Replacing side chains in a minibinder against Alba

The target was the archaeal DNA/RNA-binding protein Alba.

Target sequence: MVQAAPSEEKGFQERRPERTSPPNHIYVGKKPVMSYAMSALIQLTQSDEIVVKARGMAISRAVDVAEIVSKRLGNNAFTVKDIKIDTELVGAGEEARNVSTIEIVVGKK

Starting binder: DEDDEELRRLLAELVRIKYESVKKNHVEEVGIIVNALIFIVRVLPDIVDDEFFKKVRLLLKALKKSGNPEFKKLRKKLIKALEEVEDDQ

In silico complex, binder last:
Amino acid sequence: MVQAAPSEEKGFQERRPERTSPPNHIYVGKKPVMSYAMSALIQLTQSDEIVVKARGMAISRAVDVAEIVSKRLGNNAFTVKDIKIDTELVGAGEEARNVSTIEIVVGKK
Amino acid sequence: DEDDEELRRLLAELVRIKYESVKKNHVEEVGIIVNALIFIVRVLPDIVDDEFFKKVRLLLKALKKSGNPEFKKLRKKLIKALEEVEDDQ
């Protein structure tokens, strides 16, 4: 008995739209850690907190960013408020894989 | 190189934000950014160029003009850090 093909909407709905990323969310990629830390500090002049986000191999770099912002750049004005770890499904169909994720909230003490 | 240009752009933005904070007499924010600039120039001296020094000189002038004792302290701290970077280059 062949089950009806699932709607393609599941795959498209799982893609994160980039239409309006909140300005205080920092997605850590391959740029120098200091680039993300400086961007985060700039955003903290305009927001009460920022969220450093990463997945997979970028997670350690996200921790570095949060530490630099809170311990080095911020003159002790900021601290890590919350850390969330989770798992995200990356890819589609049979090639989908679980990838670890982190979200680190940095804000005023 | 492309990374260096982005770092210089971000550094310039920090200096610009400080101008606004000095005008508003936001002592805490000025202190945060001065200390951040000091850290950045020590860790990444290769991105400190003539354009950065030009902008920072304007910032140093603004700190001096304020008359605020806390800005005077921050100005001295920043000057010392910049001299150390120049001496190492």
């Amino acid at each position: 008995m062949v089950q009806a093909a699932p709607s393609e909407e599941k795959g498209f709905q799982e893609r994160r739209p980039e239409r309006t990323s909140p300005p205080n969310h920092i997605y850590v990629g391959k740029k120098p850690v200091m680039s993300y830390a400086m961007s985060a500090l700039i955003q903290l002049t305009q927001s009460d907190e920022i969220v450093v986000k990463a997945r997979g191999m970028a997670i350690s770099r996200a921790v570095d960013v949060a530490e630099i912002v809170s311990k080095r750049l911020g003159n002790n004005a900021f601290t890590v408020k919350d850390i969330k770890i989770d798992t995200e499904l990356v890819g589609a169909g049979e090639e989908a894989r679980n990838v670890s994720t982190i979200e680190i909230v940095v804000g005023k003490k | 190189d492309e990374d260096d240009e982005e770092l210089r752009r971000l550094l310039a933005e920090l200096v610009r934000i400080k101008y606004e904070s000095v005008k508003k007499n936001h002592v805490e924010e000025v202190g945060i950014i001065v200390n951040a600039l000091i850290f950045i120039v020590r860790v990444l001296p290769d991105i400190v160029d003539d354009e950065f020094f030009k902008k920072v000189r304007l910032l140093l002038k603004a700190l001096k003009k304020s008359g605020n004792p806390e800005f005077k302290k921050l100005r001295k701290k920043l000057i010392k850090a910049l001299e150390e970077v120049e001496d190492d280059q």

Every structure and effect described here was predicted, and none was measured.

Step 1. For this binder, Leu7→Thr + Ile17→Met + Phe39→Glu + Leu44→Gly was predicted to hinder binding severely. Leu7, Phe39 and Leu44 had all rested against the target's Met34, and Ile17 against its Ile42 and Thr45. The variant could not be placed reliably, so its contacts were unknown. Stripping so much nonpolar surface probably undermined the fit, and the starting design remained the parent.

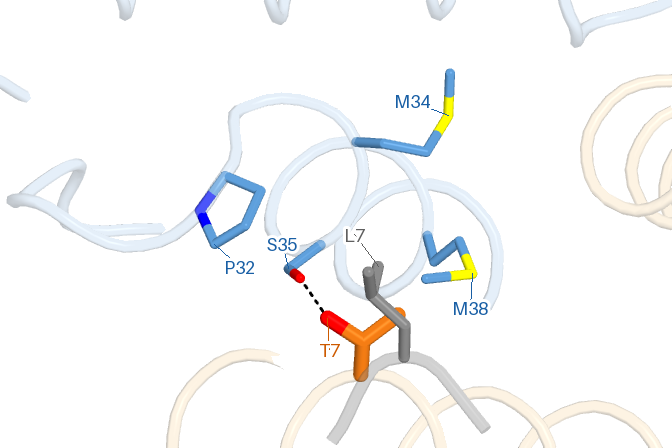
Leu7→Thr beside the target's Pro32, Met34, Ser35 and Met38, with the old side chain gray, the new one orange and target residues blue. The close-ups each come from a single predicted structure, whose polar contacts are dashed; some don't hold up in repeat predictions, and the text doesn't count them.

Step 2. Following Leu7→Gln + Leu58→Arg, the binder was predicted to bind more strongly. In helix 1, Leu7 had lain against the target's Met34, Ser35 and Met38. Gln7 gave up Met34 but kept Met38 and hydrogen-bonded to Ser35, a natural partner for an amide. The binder's Leu10 also reached the target's Ile42. Position 58 made no lasting target contact, though an indirect contribution remained possible. This variant became the parent.

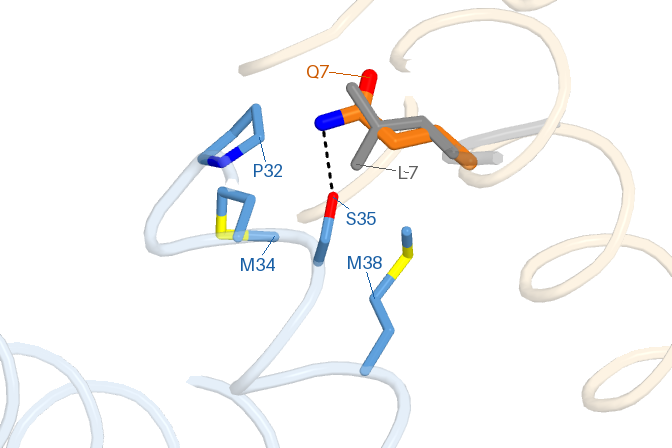
Leu7→Gln beside the target's Pro32, Met34, Ser35 and Met38.

Step 3. Against the target, Gln7→Asn + Glu13→Gln + Ile40→Leu + Lys72→Leu made for a far worse predicted binder. Asn7 and Gln13 preserved their predecessors' contacts, Leu40 added the target's Met34 to Met38 and Leu73, and binder position 72 stayed off the interface. The contacts did not explain the loss, and the parent was kept.

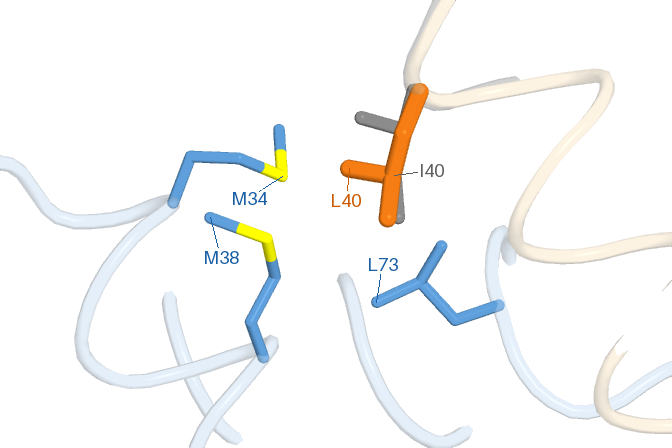
Ile40→Leu beside the target's Met34, Met38 and Leu73.

Step 4. The binder bearing Asp3→Ser + Glu13→Asp was predicted to stick less well than the parent, and was dropped. Ser3 still met the target's Pro32. Asp13, one methylene shorter than glutamate, only grazed the target's Ile42, suggesting that reach mattered here.

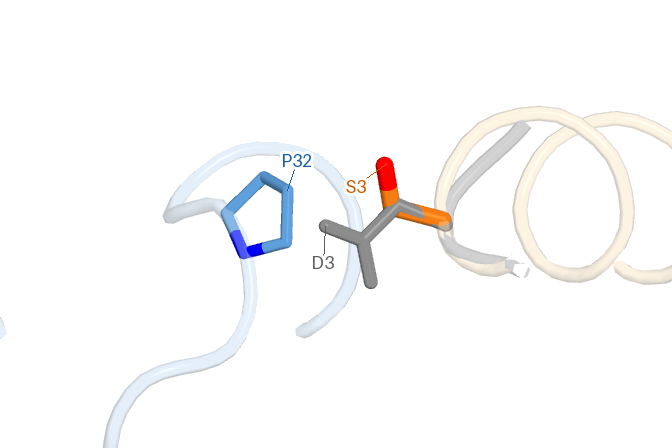
Asp3→Ser beside the target's Pro32.

Step 5. For this binder, Leu10→Pro + Glu29→Arg + Ala36→Asp + Ile40→Leu greatly hindered modelled binding. The binder docked differently, and Pro10, a helix breaker, lost leucine's hold on the target's Ser35, Met38 and Ile42. Arg29 met the target's Phe78 but brought positive charge close to its Lys108. Asp36 gained a hydrogen bond to the target's Gly74 backbone and Leu40 again reached Met34, but the set was discarded.

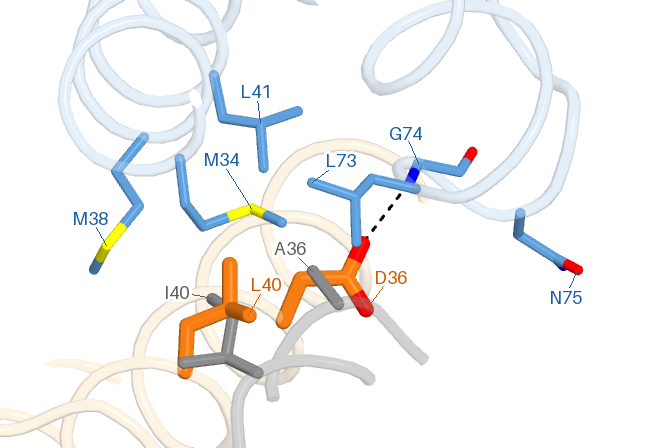
Ile40→Leu + Ala36→Asp near the target's Met34, Met38, Leu73 and Gly74.

Step 6. Following Glu13→Gln + Gly31→Ala + Ile33→Leu + Ala36→Ser, the binder was expected to bind more strongly. In helix 2, Ser36 kept alanine's contact with the target's Leu73 and added a hydrogen bond to the Gly74 backbone, plausibly a good use of a small hydroxyl against a loop. Leu33 settled on the target's Leu41, whereas isoleucine had only brushed Thr45. Gln13 retained its Ile42 contact, and Ala31, though hardly touching the target, may have steadied the helix. All four were carried forward, their separate shares unknown.

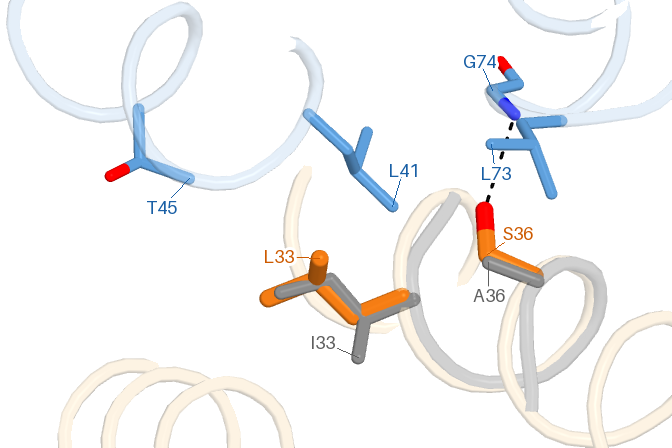
Ala36→Ser + Ile33→Leu beside the target's Leu41, Thr45, Leu73 and Gly74.

Step 7. Against the target, Ile32→Phe + Leu33→Ile made for a worse predicted binder. Phe32 kept the target's Gly74 and Phe78 but exchanged Ala77 for Leu41 and Thr45, while residue 33 moved from Leu41 to Thr45. The binder's Ile40 lost the target's Leu73, so the bulky ring may have disturbed the seating of helix 2. The parent stayed.

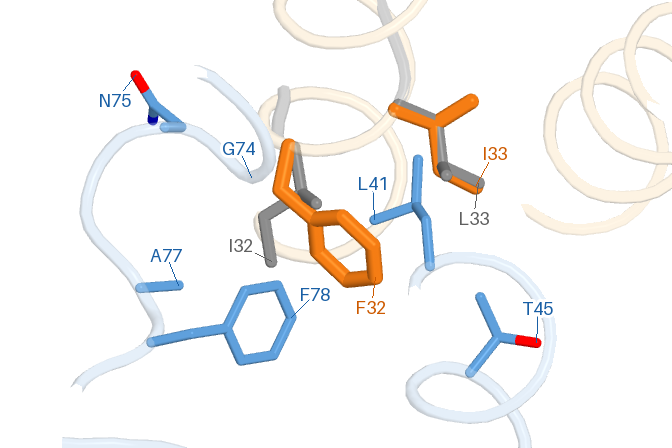
Ile32→Phe + Leu33→Ile near the target's Leu41, Thr45, Gly74, Ala77 and Phe78.

Step 8. The binder bearing Tyr19→Arg + Glu51→Asp + Phe52→Ile + Ile79→Lys was predicted to stick better than the parent, and succeeded it. These positions, in helices 1, 3 and 4, had no persistent target contact before or after. Any benefit was presumably indirect, perhaps through the binder's fold or its more positive charge.

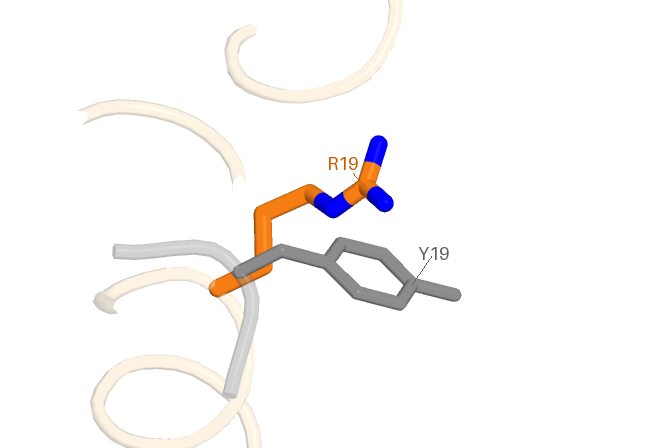
Tyr19→Arg, with no target residue near enough to be drawn.

Step 9. For this binder, Ile17→Leu + Val22→Ala was predicted to hinder binding. Ile17 had leaned on the target's Thr45, but Leu17 found no stable partner, and the binder adopted another pose. Position 22 stayed clear of the target. Either isoleucine's branching or valine's bulk may have supported the original arrangement, so neither replacement was kept.

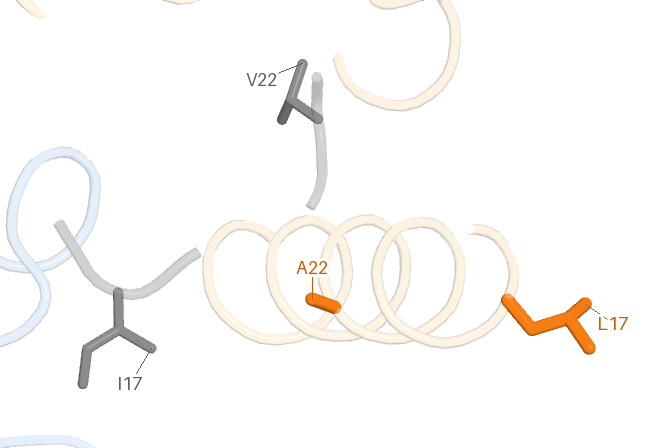
Ile17→Leu + Val22→Ala, with the old binder laid onto the new pose and no target residue near enough to be drawn.

Step 10. Following Glu6→Asp + Gln7→Glu + Ala31→Tyr + Ile32→Val, the binder was computed to bind much more weakly. Asp6 kept the salt bridge to the target's Lys31 and took up a hydrogen bond to Ser35, while Glu7 lost its own bond to that serine. The smaller Val32 no longer reached the target's Ala77, and Tyr31 merely skimmed Asn75. The lost contacts may have contributed, and the parent stood.

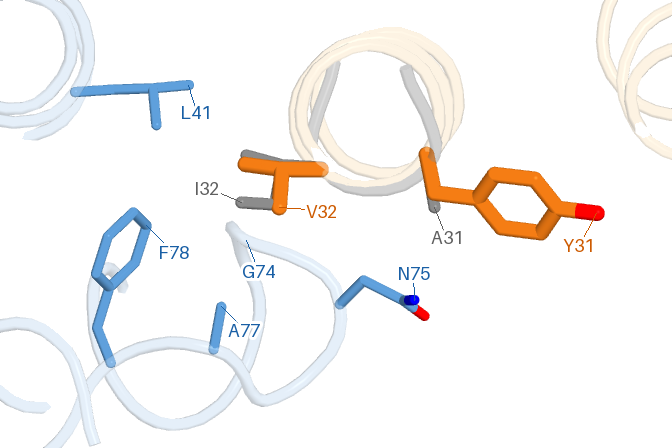
Ile32→Val + Ala31→Tyr near the target's Gly74, Asn75, Ala77 and Phe78.

Step 11. Against the target, Val43→Gln + Leu60→Ile left predicted binding about unchanged. The longer Gln43 lay against the target's Met34, which valine had scarcely reached, and position 60 remained outside the interface. The parent was retained.

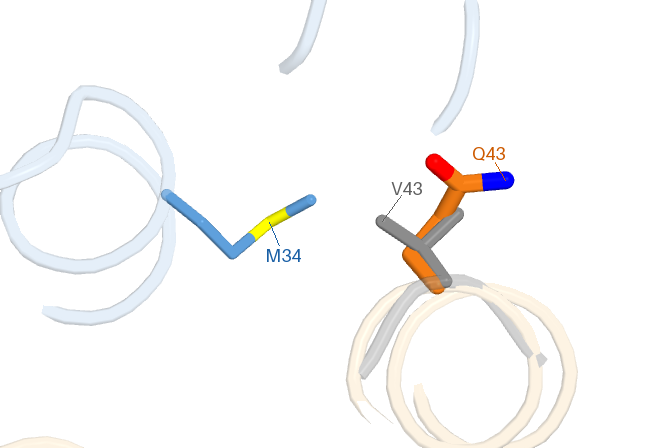
Val43→Gln beside the target's Met34.

Step 12. The binder bearing Val43→Gln + Asp88→Ala was expected to stick about as well as the parent, and was not adopted. Gln43 again met the target's Met34, while position 88, near the binder's C terminus, had no regular partner on the target. Two similar results suggested that this extra contact added little.

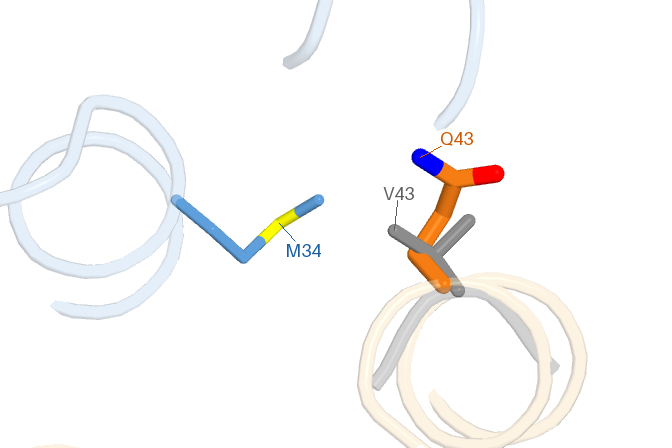
Val43→Gln next to the target's Met34.

Step 13. For this binder, Glu6→Tyr + Ser36→Met + Phe39→Gln + Ile40→Trp was predicted to hinder binding sharply. Tyr6 lost the salt bridge to the target's Lys31, Met36 lost the Gly74 hydrogen bond, and Gln39 gave up phenylalanine's close fit against Met34, Arg72 and Leu73. Trp40 spread onto the target's Leu41 and Ile42, while the binder's Leu14 lost both of these and Met38, apparently crowded out. The variant was set aside.

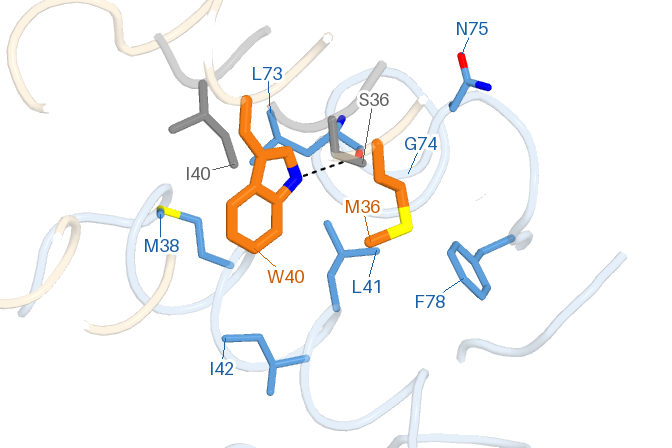
Ile40→Trp + Ser36→Met near the target's Met38, Leu41, Ile42, Leu73 and Gly74.

Step 14. Following Gln7→Val + Leu10→His, the binder was predicted to bind far more weakly. Val7 could not hydrogen-bond to the target's Ser35. His10 bonded to its Ser39 but left Ser35 and Ile42. The binder's Leu14 and Ile17 also lost the target's Met38 and Thr45, respectively, hinting that helix 1 sat less snugly. The parent was kept.

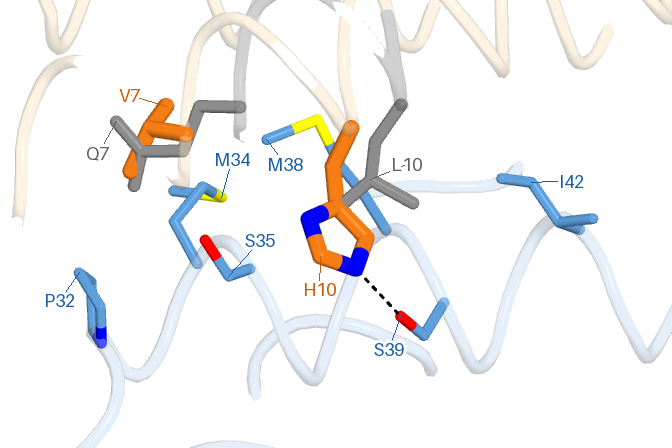
Leu10→His + Gln7→Val near the target's Ser35, Met38, Ser39 and Ile42.

Step 15. Against the target, Leu10→Phe + Glu28→Tyr + Ala31→Lys + Phe39→Val made for a much worse modelled binder, which was discarded. Phe10 kept leucine's partners and added the target's Ser39, Tyr28 reached its Ala77, and Lys31 of the binder stayed peripheral. Val39, however, held only the target's Leu73, losing Met34 and Arg72. Removing the ring that spanned these residues was a plausible cause.

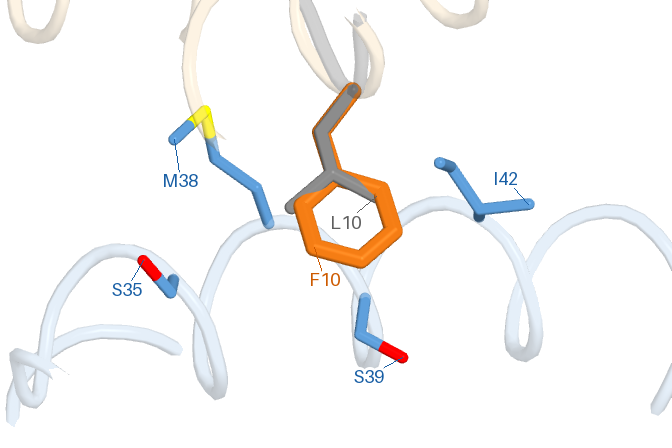
Leu10→Phe beside the target's Ser35, Met38, Ser39 and Ile42.

Step 16. The binder bearing Leu10→Ser + Gln13→Tyr + Glu28→Asp + Ser36→Met was predicted to stick far less well than the parent. Ser10 retained only a faint touch on the target's Ile42, Tyr13 left that residue, and Asp28 remained marginal. Met36 traded the target's Leu73 and the Gly74 hydrogen bond for Met38 and Leu41. The pose shifted, probably reflecting these losses along both helices, and the parent stayed.

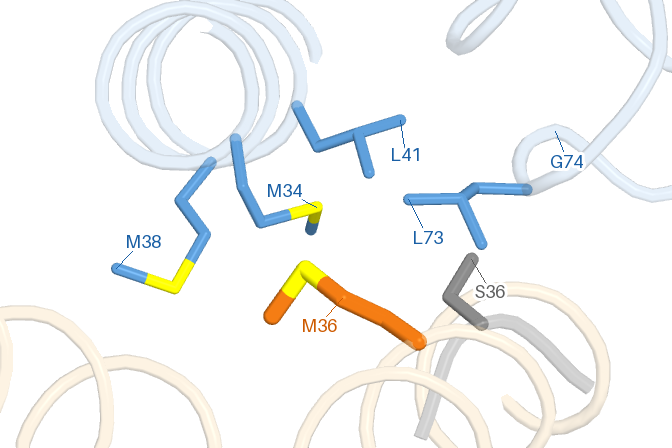
Ser36→Met near the target's Met38, Leu41, Leu73 and Gly74.

The best design combined the replacements from steps 2, 6 and 8. It had a confidently modelled interface and was predicted to bind far better than the starting binder.

Final binder: DEDDEEQRRLLAQLVRIKRESVKKNHVEEVAILVNSLIFIVRVLPDIVDDDIFKKVRRLLKALKKSGNPEFKKLRKKLKKALEEVEDDQ

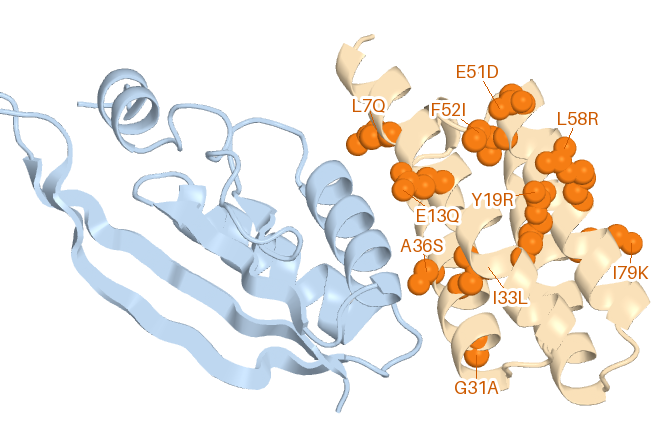
The final complex, with the target pale blue, the binder pale orange and side chains that differ from the start as orange spheres.

The predictions favored a nonpolar center carried by binder helices 1 and 2. Leu10, Leu14 and Ile17 followed the target helix bearing Met38, Leu41, Ile42 and Thr45. Ile32 sat against the target's Gly74, Ala77 and Phe78, while Phe39, Ile40 and the loop residue Leu44 together covered its Met34, Met38 and Leu73. Medium aliphatic side chains suited these positions, with an aromatic ring at 39.

Around that center, the favored designs paired binder Glu6 with target Lys31, Gln7 with Ser35, Asn35 with Asn75, and the small Ser36 with the Gly74 backbone. Binder position 13 seemed to need the reach of glutamine or glutamate to meet the target's Ile42.

The predictions argued against replacing the binder's Leu10 or Phe39, resizing Ile32, adding bulk at 36 or 40, and placing positive charge near the target's Lys108. Each of these came with other replacements, so the lessons are inferences. Extra contacts alone did not ensure better predicted binding, and the favored designs added polar bonds while preserving the nonpolar center.